Client: A phenylalanine on a strand of my target, the Bacteroidales ribosome maturation factor RimM, lies against a helix of my 74-residue minibinder.

The target is: MIRQEELFRIGRFAKPHGVKGEISLQTTIELLDDIEEPYLVCDIEGIFVPFFIEEYRYKGSTIILIKLEGVDTEEQARKFMGREVYLPYELVDEEENLLGEMTWDSFIGYQVRDDENNSLGVITAVDESTQNILFHIEHDGKEILFPAAEELITAVDHIAKEIQIHLPEGLLDLW

The starting binder is: MPAREALEILLDFMKANAPEFGDAAEELIEEAERYLNDNDDDDEEILEEMFKELMKVYMEWVNERMKKKKSKKK

Predicted structure:
Amino acid sequence: MIRQEELFRIGRFAKPHGVKGEISLQTTIELLDDIEEPYLVCDIEGIFVPFFIEEYRYKGSTIILIKLEGVDTEEQARKFMGREVYLPYELVDEEENLLGEMTWDSFIGYQVRDDENNSLGVITAVDESTQNILFHIEHDGKEILFPAAEELITAVDHIAKEIQIHLPEGLLDLW
Amino acid sequence: MPAREALEILLDFMKANAPEFGDAAEELIEEAERYLNDNDDDDEEILEEMFKELMKVYMEWVNERMKKKKSKKK
């Protein structure tokens, strides 16, 4: 059985495309070109099931049109609509390839915790308008801005979608 | 029901690729298909057991195919 901790989330299937079984995948990840034995893993009612990719093509920057082997009709494709889509970390053989495709905005949706494991909220946006990249964290209906800097990040759990940060002592008083 | 939908998805996929899975898988597929077609009132334990049996065959096929691809790369 494939476990969730072995998996890297890449997006979600949207509508079927056409009548021959293609499915739109909502993603900004461009990792598929680097994968030699491409299969996707879908969460089907809490069970992770692999499906081999027959072919794919990019449609703009946010959609990949996926043809899965054995999914040949619109009716079959519709069964995948709305399902979360993953790749095994093992298919992305090099950490450099995975890290090179992950940007700071890949952490949108991650839960943030401090040094004492207290919940600080969820990353809702990344502000790249300045030289200093900032996470926008929603905490108790308020927005907290925190620098996206490697030296302040103490742990990342891609499986749990959590990020642990070092929060300087005086910074808590501002929030 | 969640268990019925999961079984249906796996079943539909394996039917489309039935020759790859051999005679034992075909029997499991037919049994699951008959259960889904004939029953109004799903038994979650039966659905889960059918799903596990089909999934075992499916994962063996996936693993064997991945071994072939790795060997071919060399």

Consultant: That is target F52, met by W61, V62, R65 and M66 on the binder's third helix. The first helix runs past target E45, K79 and E69. Every structure and binding effect we discuss is computed, not measured in a laboratory.

Client: The first step is M55Q, in helix 3, where the methionine rests on target M1 and V49. Any binding benefit?

Consultant: None. It's a predicted liability, so the starting design remains the incumbent, our best so far. The variant cannot be placed reliably on the target, but glutamine is plausibly too polar for this greasy patch.

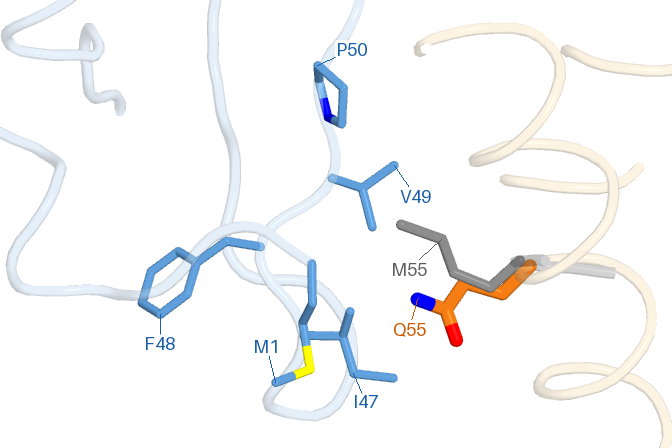
Binder M55Q, with the old side chain gray, the new one orange, and target M1, I47, F48, V49 and P50 blue. Throughout, dashed lines are the polar contacts of just the one model drawn; some don't hold up in repeat predictions, and the text doesn't count them.

Client: Binder P2, in helix 1, touches target E45. Binder Y58, in helix 3, lies on target V49 and P50 and hydrogen-bonds to the P50 backbone. If we make P2R and Y58F, do we lose affinity?

Consultant: Yes, predicted affinity falls sharply, and we keep neither. No dependable bound arrangement emerges. Phenylalanine lacks the hydroxyl for that hydrogen bond, which is a possible cause, but the arginine could also be responsible.

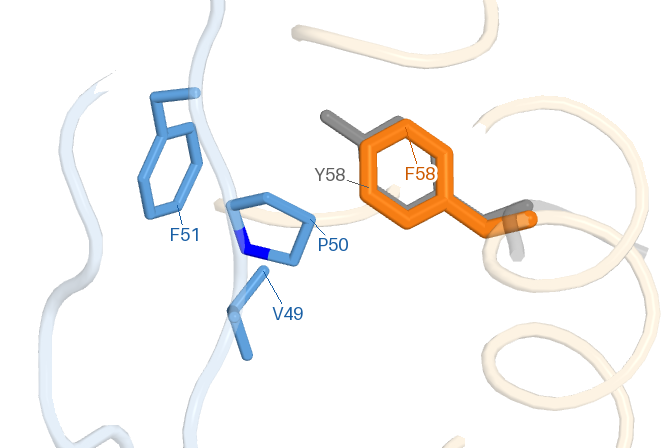
Binder Y58F beside target V49, P50 and F51.

Client: Binder N17, in helix 1, grazes target E69 and G70, while M55 still rests on target M1 and V49. Estimate whether N17R with M55Y improves, impairs or maintains binding.

Consultant: It likely improves binding, by the prediction, and both enter the incumbent. R17 forms a salt bridge with target E69. Y55 lies against target I47 and V49 and hydrogen-bonds to the F48 backbone. Unlike glutamine, tyrosine offers a broad nonpolar face along with its polar tip. Either substitution could account for the gain.

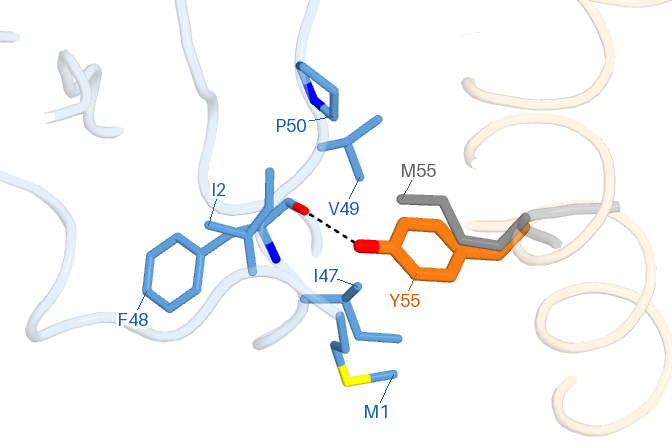
Binder M55Y among target M1, I2, I47, F48, V49 and P50.

Client: Binder K73, at the end of helix 3, now only brushes target E36. Does the K73E variant bind less well than the incumbent?

Consultant: No, it is predicted to bind about as well, though we retain lysine. The glutamate sits near the like charge of target E36. Perhaps the helix end is mobile enough to soften the repulsion.

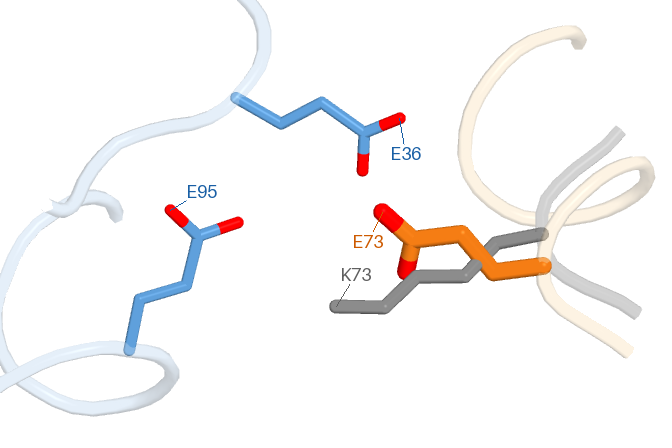
Binder K73E near target E36 and E95.

Client: Back to the helix 1 proline that touches target E45. Does P2G give better affinity than the incumbent has?

Consultant: Yes, better predicted affinity, and it carries forward. Glycine hardly reaches target E45, so added contact is not the explanation. It may let the start of the helix settle more comfortably.

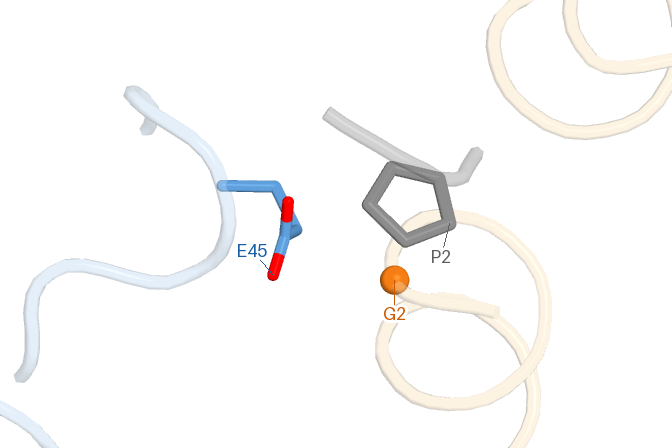
Binder P2G next to target E45.

Client: Binder R65, in helix 3, leans on target F52 and forms a salt bridge with target E69. Which direction does binding move with R65F?

Consultant: Steeply downward in the prediction, so arginine stays. The ring touches target F52 and E37 but cannot pair with an acid. Helix 1 contacts shift too: binder E5 loses its bridge to target R83, and binder F13 trades target G70 for target F51. I infer that this acidic edge favors a positive charge.

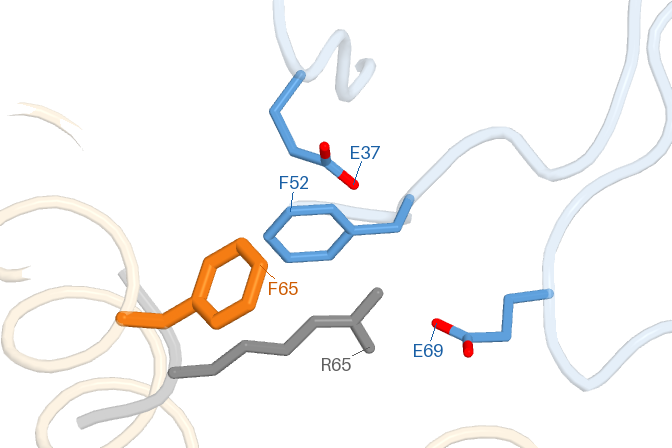
Binder R65F with target E37, F52 and E69.

Client: The binder's own M1 is in a loop, without lasting target contact. Any binding benefit from M1S?

Consultant: Yes, a predicted benefit, and serine joins the incumbent. It makes no lasting contact either, so the contacts don't explain this gain.

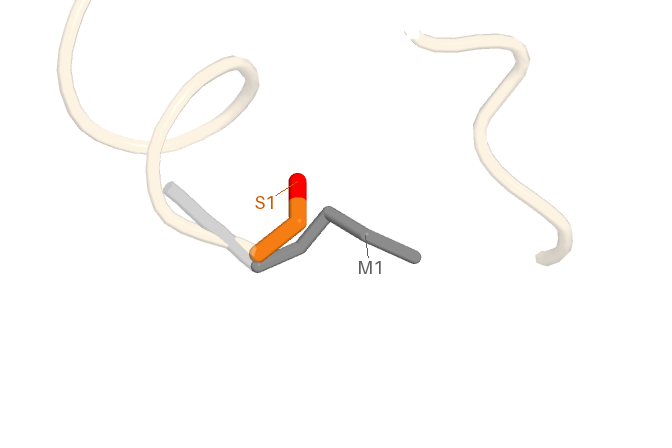
Binder M1S, with no target residue close enough to draw.

Client: Binder R65 still holds target F52 and E69. If we make R65M, do we lose affinity?

Consultant: Yes, computed affinity falls, and arginine stays again. Methionine keeps the contact with target F52 but gives up the salt bridge, and some packing on target K79 and I44 disappears elsewhere. Both uncharged replacements reach F52 and both do worse, suggesting that covering the ring is only part of arginine's job.

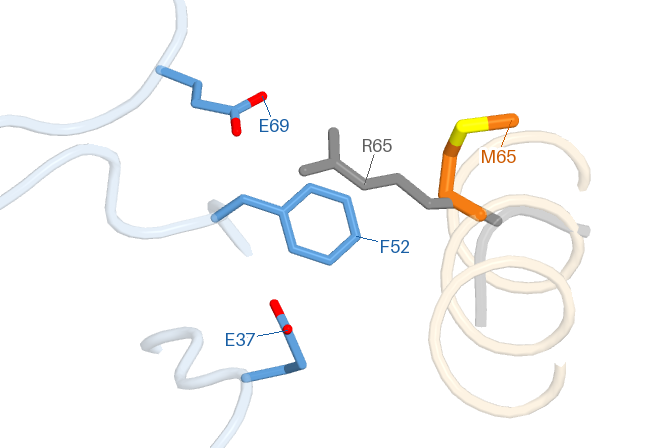
Binder R65M with target E37, F52 and E69.

Client: In helix 1, binder F13 sits against target E69 and G70. What is your estimate for F13W: improved, impaired or maintained binding?

Consultant: Likely impaired, and heavily so in the prediction, so we drop it. Tryptophan adds contact with target F51 and a hydrogen bond to the target E69 backbone. However, binder E5 and E8 lose their hold on target K79, including the E8 salt bridge. The larger ring may make its local gains by displacing the rest of the helix.

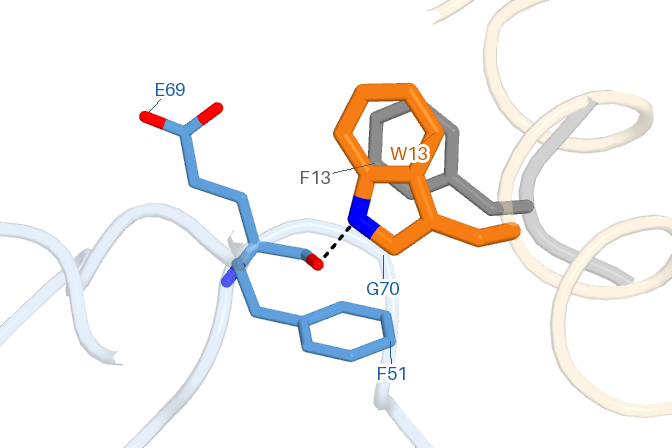
Binder F13W against target F51, E69 and G70.

Client: The next step replaces that same phenylalanine on target E69 and G70. Does the F13T variant bind less well than the incumbent?

Consultant: No, it is predicted to bind better and becomes the incumbent. Threonine touches target F51. Binder D12 gains a hydrogen bond to target Q76 and binder A16 reaches target E69, although binder R65 loses its bridge to that glutamate. Taken with the tryptophan result, this suggests that a smaller side chain lets helix 1 seat better.

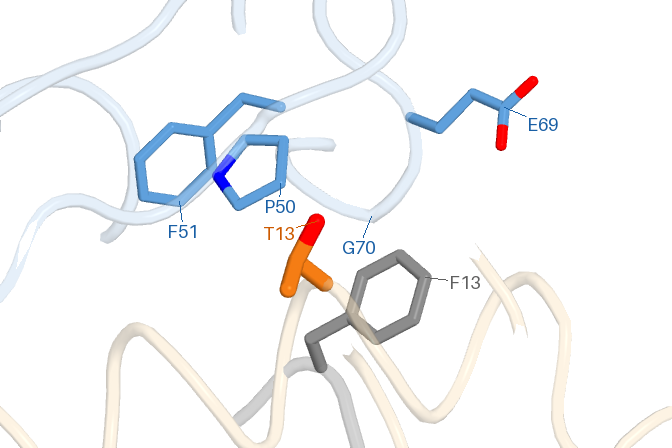
Binder F13T against target P50, F51, E69 and G70.

Client: Binder M59, in helix 3, contacts target I2 and P50. Does M59L give better affinity?

Consultant: No, about equal predicted affinity, so methionine remains. Leucine touches target M1 and I2, leaving P50, while binder V62 picks up target Y39. It looks like an even exchange of nonpolar contacts.

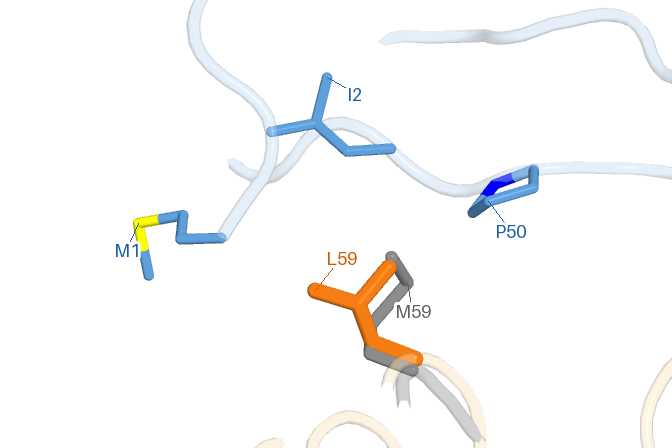
Binder M59L beside target M1, I2 and P50.

Client: Binder G22 is a loop residue with no persistent target contact. Binder K69, in helix 3, now touches target E36 and hydrogen-bonds to its backbone. Which direction does binding move with G22S and K69A?

Consultant: Upward, as modelled, and both are kept. S22 still makes no persistent contact, while A69 rests on target E37. Binder R65 regains its bridge to target E69 and binder M66 reaches target E37, though binder I9 leaves target I44. Alanine may let helix 3 fit more snugly, or serine may steady the loop. This step cannot separate them.

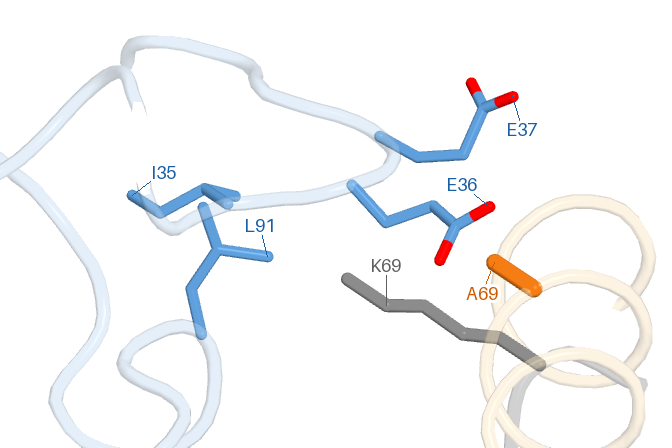
Binder K69A near target I35, E36, E37 and L91.

Client: Binder A6, in helix 1, lies against target E45. Any binding benefit from A6H?

Consultant: No benefit and no harm are predicted, and alanine stays. Histidine reaches target I44 as well as E45. There seems to be room for a ring, but little reward for filling it.

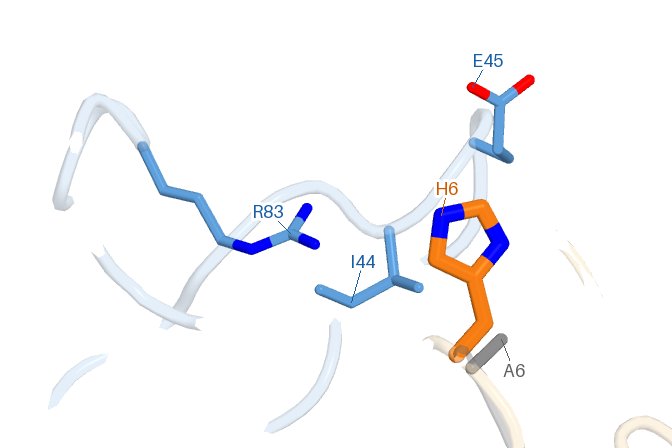
Binder A6H with target I44, E45 and R83.

Client: In this incumbent, binder K73 forms a salt bridge with target D93. If we make K73R, do we lose affinity?

Consultant: No, predicted affinity is kept, and the incumbent is unchanged. Arginine lies against target E36 instead of bridging to D93. Since glutamate is also tolerated here, this terminal position probably contributes little.

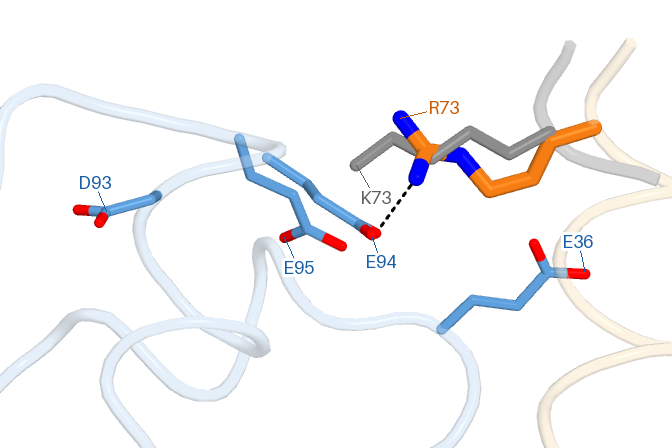
Binder K73R near target E36, D93, E94 and E95.

Client: Binder Y58 still covers target V49 and P50 and bonds to the P50 backbone. Binder K72, further along helix 3, has no stable contact. Estimate the effect of Y58I with K72N.

Consultant: The pair is expected to impair binding severely, and neither is kept. Neither new residue holds a contact with the target. Losing tyrosine's packing and hydrogen bond is the likelier cause, since position 72 is uninvolved before and after, but no variant changes Y58 alone.

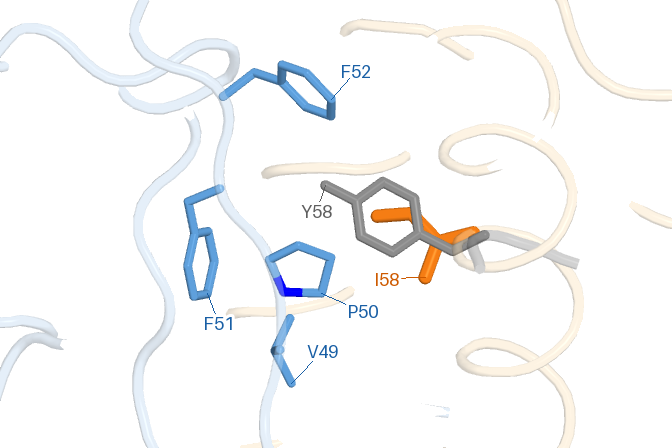
Binder Y58I beside target V49, P50, F51 and F52.

Client: Binder E8, in helix 1, makes a salt bridge with target K79. Does the E8Y variant bind less well than the incumbent?

Consultant: No, about as well in the prediction, and glutamate remains. Tyrosine only skims target K79, so the bridge appears dispensable, perhaps because water competes for both charges. That also suggests its loss alone does not explain the F13W result.

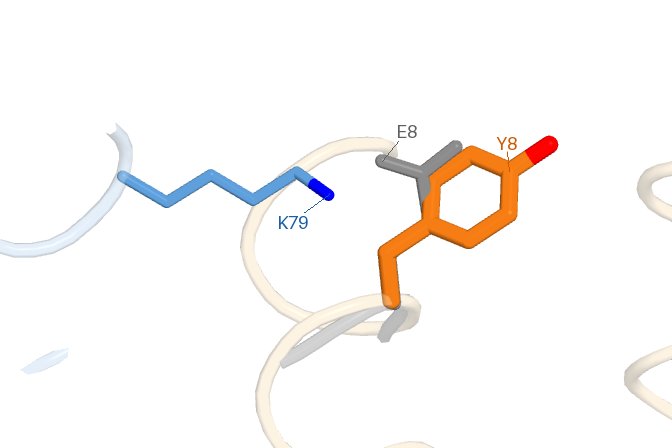
Binder E8Y next to target K79.

Client: Which design comes out best overall?

Consultant: The one carrying M1S, P2G, F13T, N17R, G22S, M55Y and K69A. It is predicted to bind far better than the start, with a confidently modelled interface.

Its sequence is: SGAREALEILLDTMKARAPEFSDAAEELIEEAERYLNDNDDDDEEILEEMFKELYKVYMEWVNERMKKAKSKKK

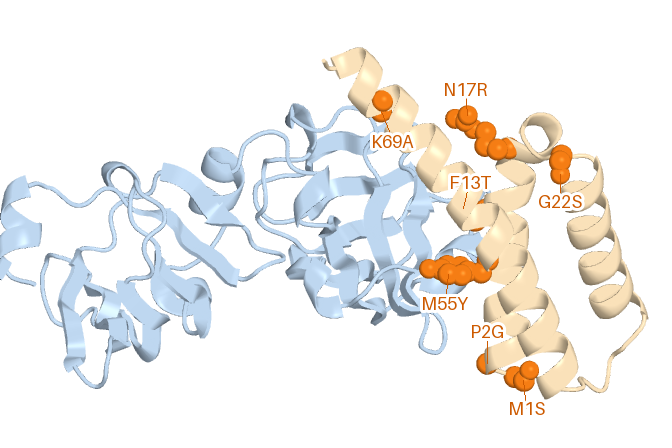
The final complex, with the target pale blue, the binder pale orange and side chains that differ from the start as orange spheres.

Client: So what does this target want from a binder?

Consultant: The predictions favor a largely nonpolar helix 3 face along the target strand from I47 to F52. Tyrosines at binder 55 and 58 combine packing with hydrogen bonds to the target backbone. Binder 59 accepts methionine or leucine, and binder W61, V62 and M66 surround target F52, though those three are untested. Binder 65 favors arginine, which can lie on that ring while pairing with target E37 and E69.

On helix 1, they favor a small residue such as threonine at 13, facing target F51, and glycine at 2. Arginine at 17 pairs with target E69, though its separate value is unknown. Binder 6, 8 and 73 tolerate the substitutions tried. The predictions argue against glutamine at 55, extra bulk at 13, uncharged replacements at 65 and, less directly, giving up the tyrosine at 58.